The target is the bacterial Tol-pal system protein YbgF.

Target sequence: MTGDANTDYNAAIALVKDASRQDDAMVAFQNFVKKYPDSTYQPNANYWLGQLNYNKGKKDDAAFYFASVGEELPEIAKSA

Starting minibinder sequence: MSSEEILDELLGSDAFFKVMQLLAIVSGASPENREYVRQMIPEAKEWLEEEESPLVRRVIEIFLRRAEKYIS

Folding the sequences together gives this model.
């Protein structure tokens, strides 16, 4: 039922590297951040969600995810 | 500058997207990308010299500080 975080993250990365699978990548990263809230890959997954939402023209969603990259970096979020 | 203007400035910069990816890497606990980050430090310094936006420049500077710790 639950998968390994490394395995699921790498699967999402493979999807995001495929230009024809960007929608699948978005779903995979969305599922990842919900499924593995303690993963050290949370900043990386939030970056990709930011990039993917920006590519679809969803600037507010992109900004939300990019700000979530800096949860351990309050000064970056404060700057933005 | 309004919040929307700040966001548009950041999202309009290619350097912002590149450095945000690198910042996400060095903000994680995993060290598996040390060689990639080490290779990207000189590139980020060049981006800093060329970048005119104070907001984007600050993001690059934060990455450079954290990257030294991450690769050490």
């Amino acid at each position: 039922m639950t998968g390994d975080a490394n395995t699921d993250y790498n699967a999402a990365i493979a999807l995001v590297k495929d230009a024809s699978r960007q929608d699948d990548a978005m779903v995979a990263f969305q599922n990842f951040v919900k499924k593995y809230p303690d993963s050290t890959y949370q900043p990386n997954a939030n970056y990709w969600l930011g990039q993917l939402n920006y590519n679809k023209g969803k600037k507010d969603d992109a900004a939300f995810y990019f700000a979530s990259v800096g949860e351990e970096l309050p000064e970056i979020a404060k700057s933005a | 500058m309004s919040s929307e203007e700040i966001l548009d400035e950041l999202l309009g910069s290619d350097a912002f997207f590149k450095v945000m990816q690198l910042l996400a890497i060095v903000s994680g606990a995993s060290p598996e990308n040390r060689e990639y980050v080490r290779q990207m430090i000189p590139e980020a310094k060049e981006w800093l010299e060329e970048e005119e936006s104070p907001l984007v420049r600050r993001v690059i500077e934060i990455f450079l500080r954290r990257a030294e710790k991450y690769i050490s």

All structures and effects on binding described here are inferred by computation, and none has been measured.

Trial 1 makes the mutation M20S in the binder's second helix, and the variant ranks worse than the starting design. M20 lies against target residues Y47, F66 and V69, whereas the serine variant cannot be placed reliably on the target. A small, polar side chain probably leaves this hydrophobic patch uncovered. The starting design remains the running best.

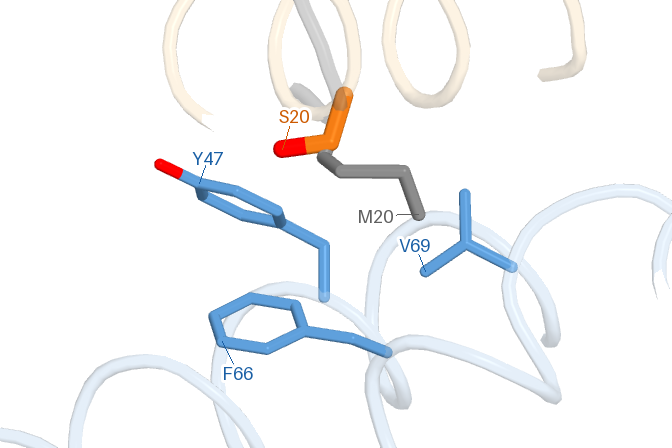
M20S beside target Y47, F66 and V69, with the old side chain in gray, the new one in orange and target residues in blue. These views use one predicted model apiece and draw its polar contacts as dashes; a bond that most other predictions lack is treated as absent in the text.

Trial 2 introduces A29Q in a binder loop, and predicted affinity is essentially unchanged. Alanine and glutamine both rest against target T40, so the longer side chain finds no additional partner. A29 stays.

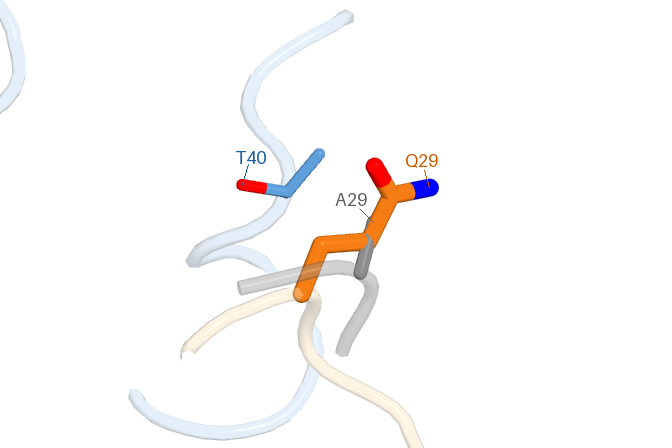
A29Q beside target T40.

Trial 3 combines F17W in the second helix with R66F in the fourth, and the pair is expected to hurt. Binder F17 nestles against target Q51, Y54 and F66, while binder R66 only grazes target E72. The variant has no dependable binding geometry. Tryptophan may be too bulky for the site, but its effect cannot be separated from that of R66F. Neither is kept.

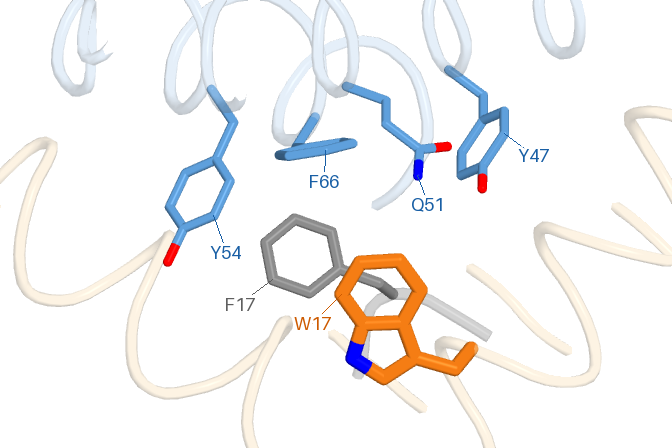
F17W among target Y47, Q51, Y54 and F66.

Trial 4 pairs M1Q at the binder's N terminus with S27K in the second helix, and scores above the running best. Position 1 makes no lasting target contact before or after. K27 lies against target P43, as the serine did, and binder F16 gains contact with target L73. Its location makes S27K the likelier contributor, although neither mutation is tested alone. Both are carried forward.

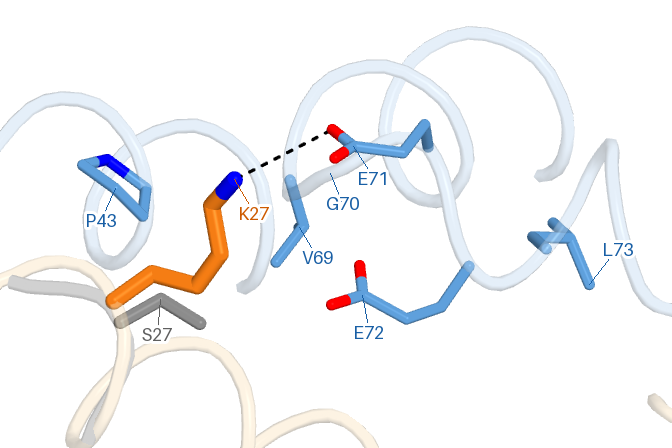
S27K with target P43 and the stretch from V69 to L73.

In trial 5, F17P and Q21E, both in the second helix, are predicted to impair binding. Beforehand, binder F17 meets target Q51, Y54 and F66, and binder Q21 meets target Y47; afterwards, the arrangement of the complex is uncertain. Proline removes an aromatic ring and tends to disrupt helices, though the new negative charge could also matter. Both are discarded.

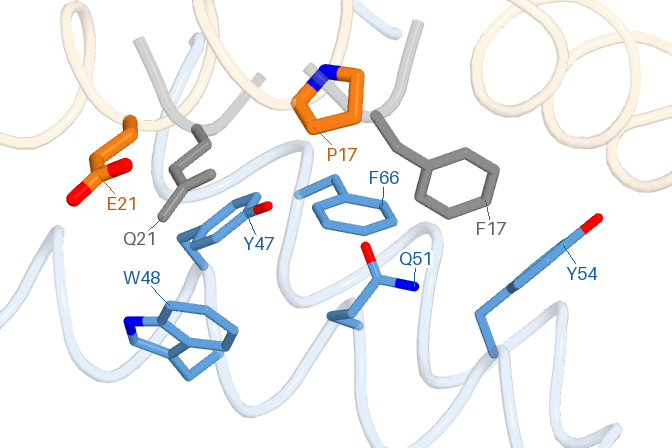
F17P and Q21E with target Y47, W48, Q51, Y54 and F66.

Trial 6 makes G28N at the end of the second helix and R34K in the third, and predicted affinity increases. G28 only brushes target T40, P43 and N44. N28 settles against T40, hydrogen-bonds to its backbone and also hydrogen-bonds to N44. An amide can both donate and accept hydrogen bonds, which plausibly suits this polar spot. Binder position 34 holds no steady target contact in either form, but a contribution cannot be excluded. Both mutations join the running best.

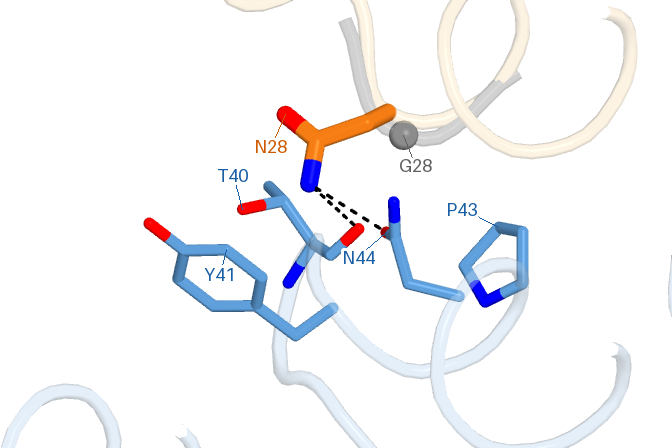
G28N beside target T40, Y41, P43 and N44.

Trial 7, R66K in the fourth helix, ranks better. In the running best, binder R66 now forms a salt bridge with target E72. Lysine preserves the bridge and also packs against E72, as does binder K27 in the new model. The slimmer side chain may permit a closer fit while retaining the positive charge. K66 is kept.

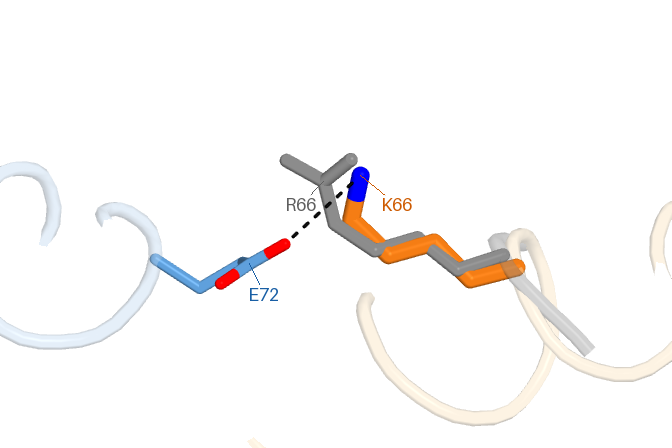
R66K beside target E72.

Trial 8 places I25H in the second helix and is predicted to improve binding. Both side chains merely skim target N44, so direct contact does not explain the result. Elsewhere, binder M20 gains contact with target L73, L23 with target V69, and A24 with target N44. Meanwhile, binder I6 loses its packing against target A80, L23 against target E72, and K27 against target V69. This suggests that the helix settles differently on the target. The variant becomes the running best.

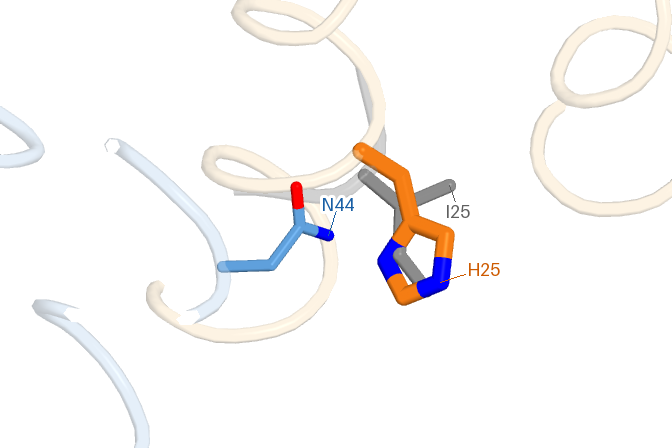
I25H beside target N44.

Trial 9 changes the second helix with F17I and H25Y, and scores far below the running best. Binder F17 had engaged target Q51, Y54 and F66, with H25 just reaching target N44; the variant finds no convincing placement. Isoleucine may be a poor substitute for a broad ring among aromatic neighbours, but the tyrosine may share the blame. Neither is retained.

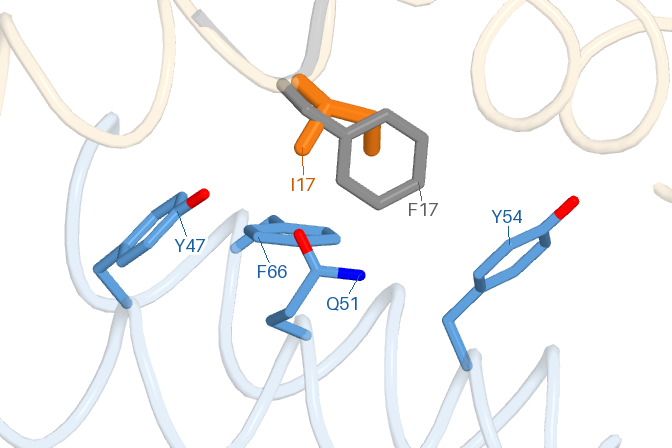
F17I, laid onto the earlier design's pose, with target Y47, Q51, Y54 and F66.

Trial 10 joins L23I in the second helix to F63E in the fourth, and predicted affinity decreases sharply. Binder L23 had touched target V69, and binder F63 had covered target E72, L73 and I76. No reliable complex emerges. Glutamate would put a negative charge beside an acidic residue and hydrophobic side chains, a likely penalty, although this trial cannot apportion the loss. The pair is dropped.

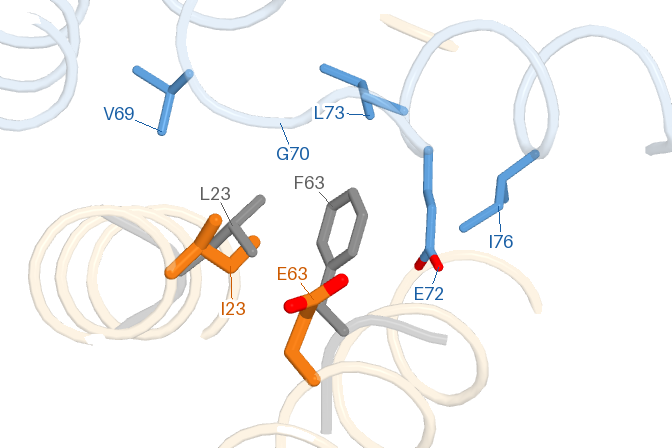
F63E and L23I with target V69, G70, E72, L73 and I76.

In trial 11, Q21S in the second helix and I62F in the fourth rank far worse. S21 still touches target Y47, and F62 retains target I76 while reaching target E72. Binder L55 gains target A77, but binder R58 loses I76, and binder F63 loses target E72 and L73. The new ring may displace its neighbours, though the shortening at position 21 could also contribute. The running best stands.

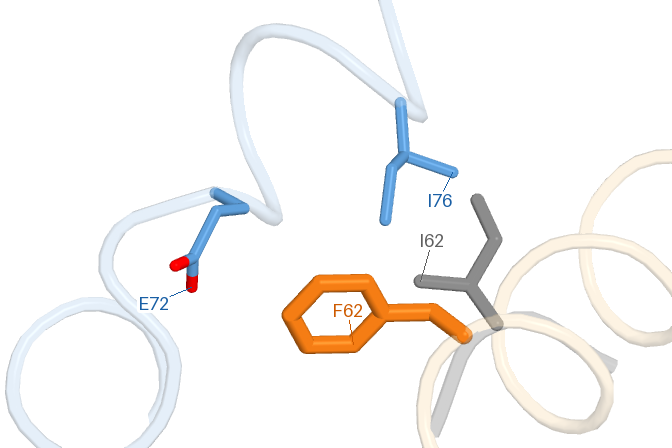
I62F beside target E72 and I76.

Trial 12, N28D at the end of the second helix, is expected to hurt greatly. N28 hydrogen-bonds to target N44 and the backbone of target T40, whereas the aspartate variant has no well-defined position. Aspartate is almost the same shape, but it is charged and lacks the amide's donor group, suggesting that donation or neutrality matters here. N28 stays.

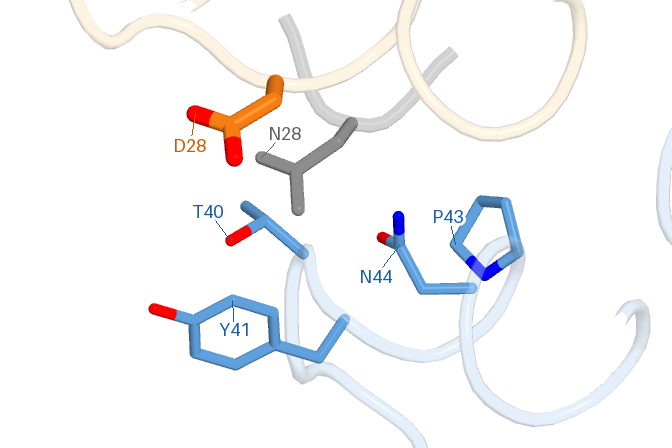
N28D with target T40, Y41, P43 and N44.

Trial 13 puts H25R into the second helix and scores far below the running best. H25 makes only glancing contact with target N44, and the arginine variant cannot be positioned with confidence. So slight a contact leaves the size of the loss unexplained. Histidine is retained.

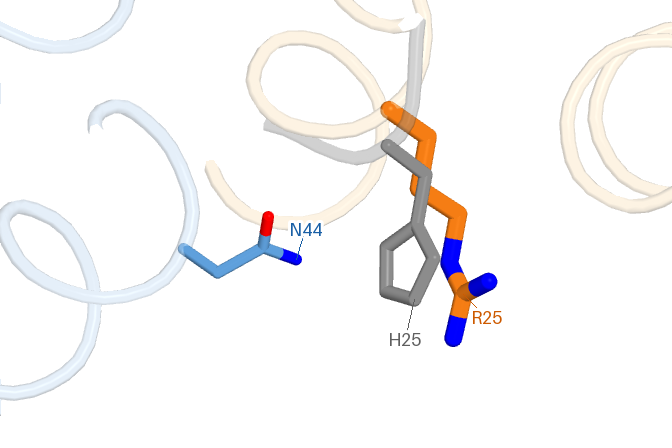
H25R beside target N44.

With A24V in the second helix, trial 14 is predicted to impair binding severely. A24 fits against target P43 and N44; valine keeps N44 but trades P43 for target Y47. Binder K27 loses a hydrogen bond to the backbone of target V69, binder F17 loses target Q51, and binder L7 loses target K59. The branched side chain probably wedges apart a close approach, disturbing distant contacts. A24 remains.

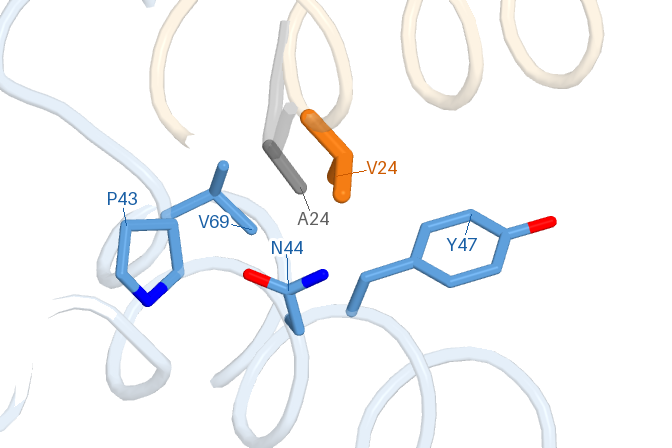
A24V among target P43, N44, Y47 and V69.

Trial 15 combines Q21R in the second helix with L55A in the fourth, and ranks far worse. Binder Q21 had rested on target Y47, while L55 lay at the fringe of target I76, A77 and A80. The variant's placement is uncertain. Arginine may fit poorly, or the smaller alanine may weaken the binder's own packing. Neither is adopted.

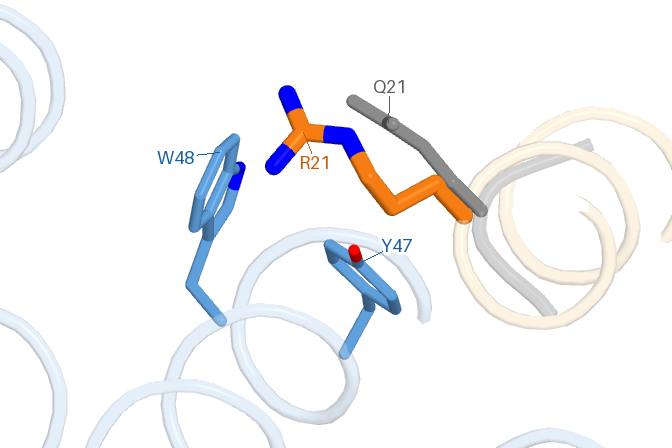
Q21R, laid onto the earlier design's pose, beside target Y47 and W48.

Trial 16 makes Q21F and H25S in the second helix, and predicted affinity decreases steeply. F21 keeps target Y47 and adds target W48, while S25, like histidine, hardly reaches target N44. Binder K27, N28 and I62 gain packing against target V69, Y41 and E72, respectively. However, binder M20 loses target L73, binder L23 loses V69, and K27 loses its hydrogen bond to the V69 backbone. The lost interactions may matter more than the new ones. Both mutations are rejected.

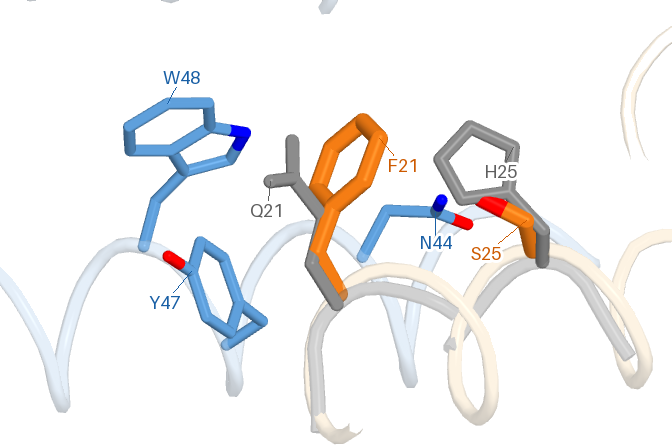
Q21F and H25S with target N44, Y47 and W48.

Trial 17 alters the same positions with Q21I and H25N, and is expected to hurt badly. In place of glutamine on target Y47 and histidine near target N44, there is no trustworthy arrangement to inspect, so the cause is unresolved. The running best is unchanged.

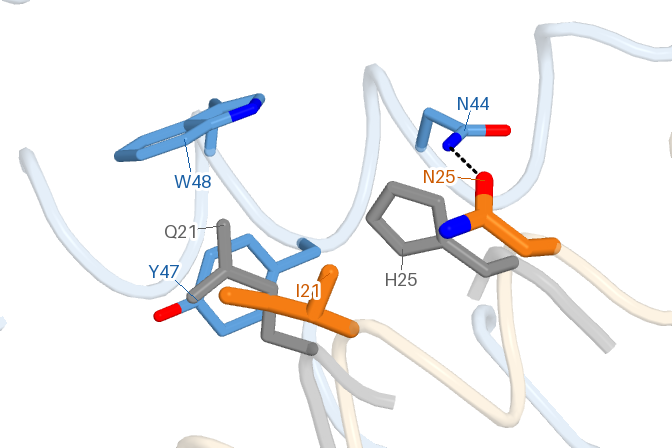
Q21I and H25N with target N44, Y47 and W48.

Trial 18 makes L23I alone in the second helix, and ranks far worse. Leucine contacts target V69, whereas isoleucine contacts target E72. Binder E4 gains a salt bridge with target K59 and binder I6 reaches target A80, but binder M20 and F63 both lose target L73, and binder K27 loses its hydrogen bond to the V69 backbone. Branching nearer the backbone apparently upsets the hydrophobic fit. L23I is discarded, and since it suffices for a large loss, trial 10 cannot establish that F63E is harmful.

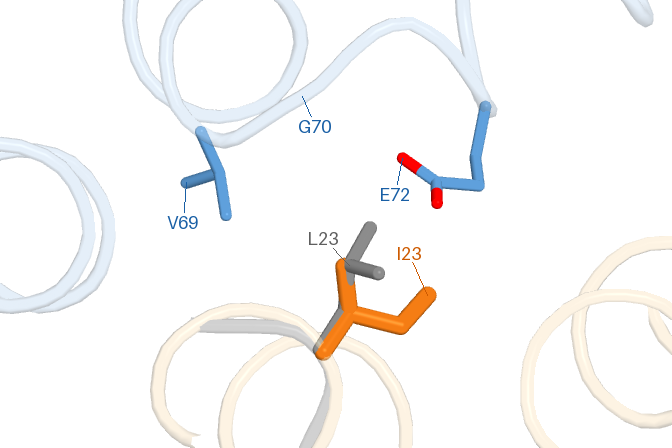
L23I with target V69, G70 and E72.

The best design overall comes from trial 8 and carries M1Q, I25H, S27K, G28N, R34K and R66K. It ranks far better than the start, and its interface is predicted with confidence.

Final sequence: QSSEEILDELLGSDAFFKVMQLLAHVKNASPENKEYVRQMIPEAKEWLEEEESPLVRRVIEIFLRKAEKYIS

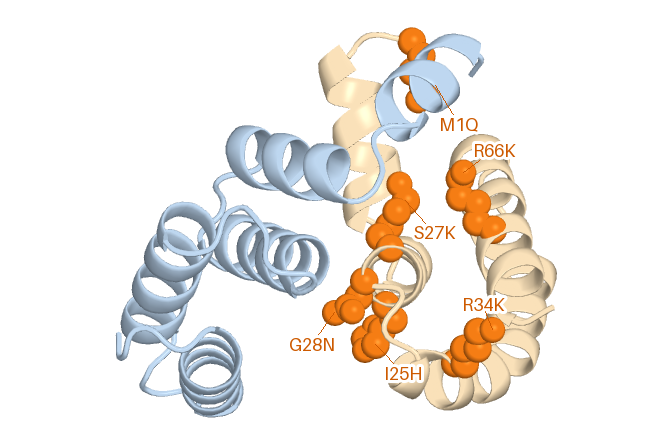
The final complex, with the target in pale blue, the binder in pale orange and side chains that differ from the start as orange spheres.

Against YbgF, the predictions favor a hydrophobic face on the binder's second helix, where F16, F17, M20 and L23 together cover target Y47, Y54, F66, V69 and L73. Binder L7 and L11 extend this face from the first helix, and binder V59, I62 and F63 cover the patch at target L73 and I76. Polar interactions border it: binder D8 pairs with target K59, binder K66 pairs with target E72, and binder K27 hydrogen-bonds to the backbone of target V69. A neutral amide at binder position 28 suits target T40 and N44.

The predictions also favor a small alanine at binder position 24 and, for reasons its own contacts do not reveal, histidine at 25. F17 and Q21 are prudent to keep, although their replacements all come with a second mutation. The changes to avoid are a small polar residue at 20, branching near the backbone at 23 or 24, arginine at 25 and aspartate at 28. New contacts appear to be a poor trade when they cost the binder its fit around target V69 and L73.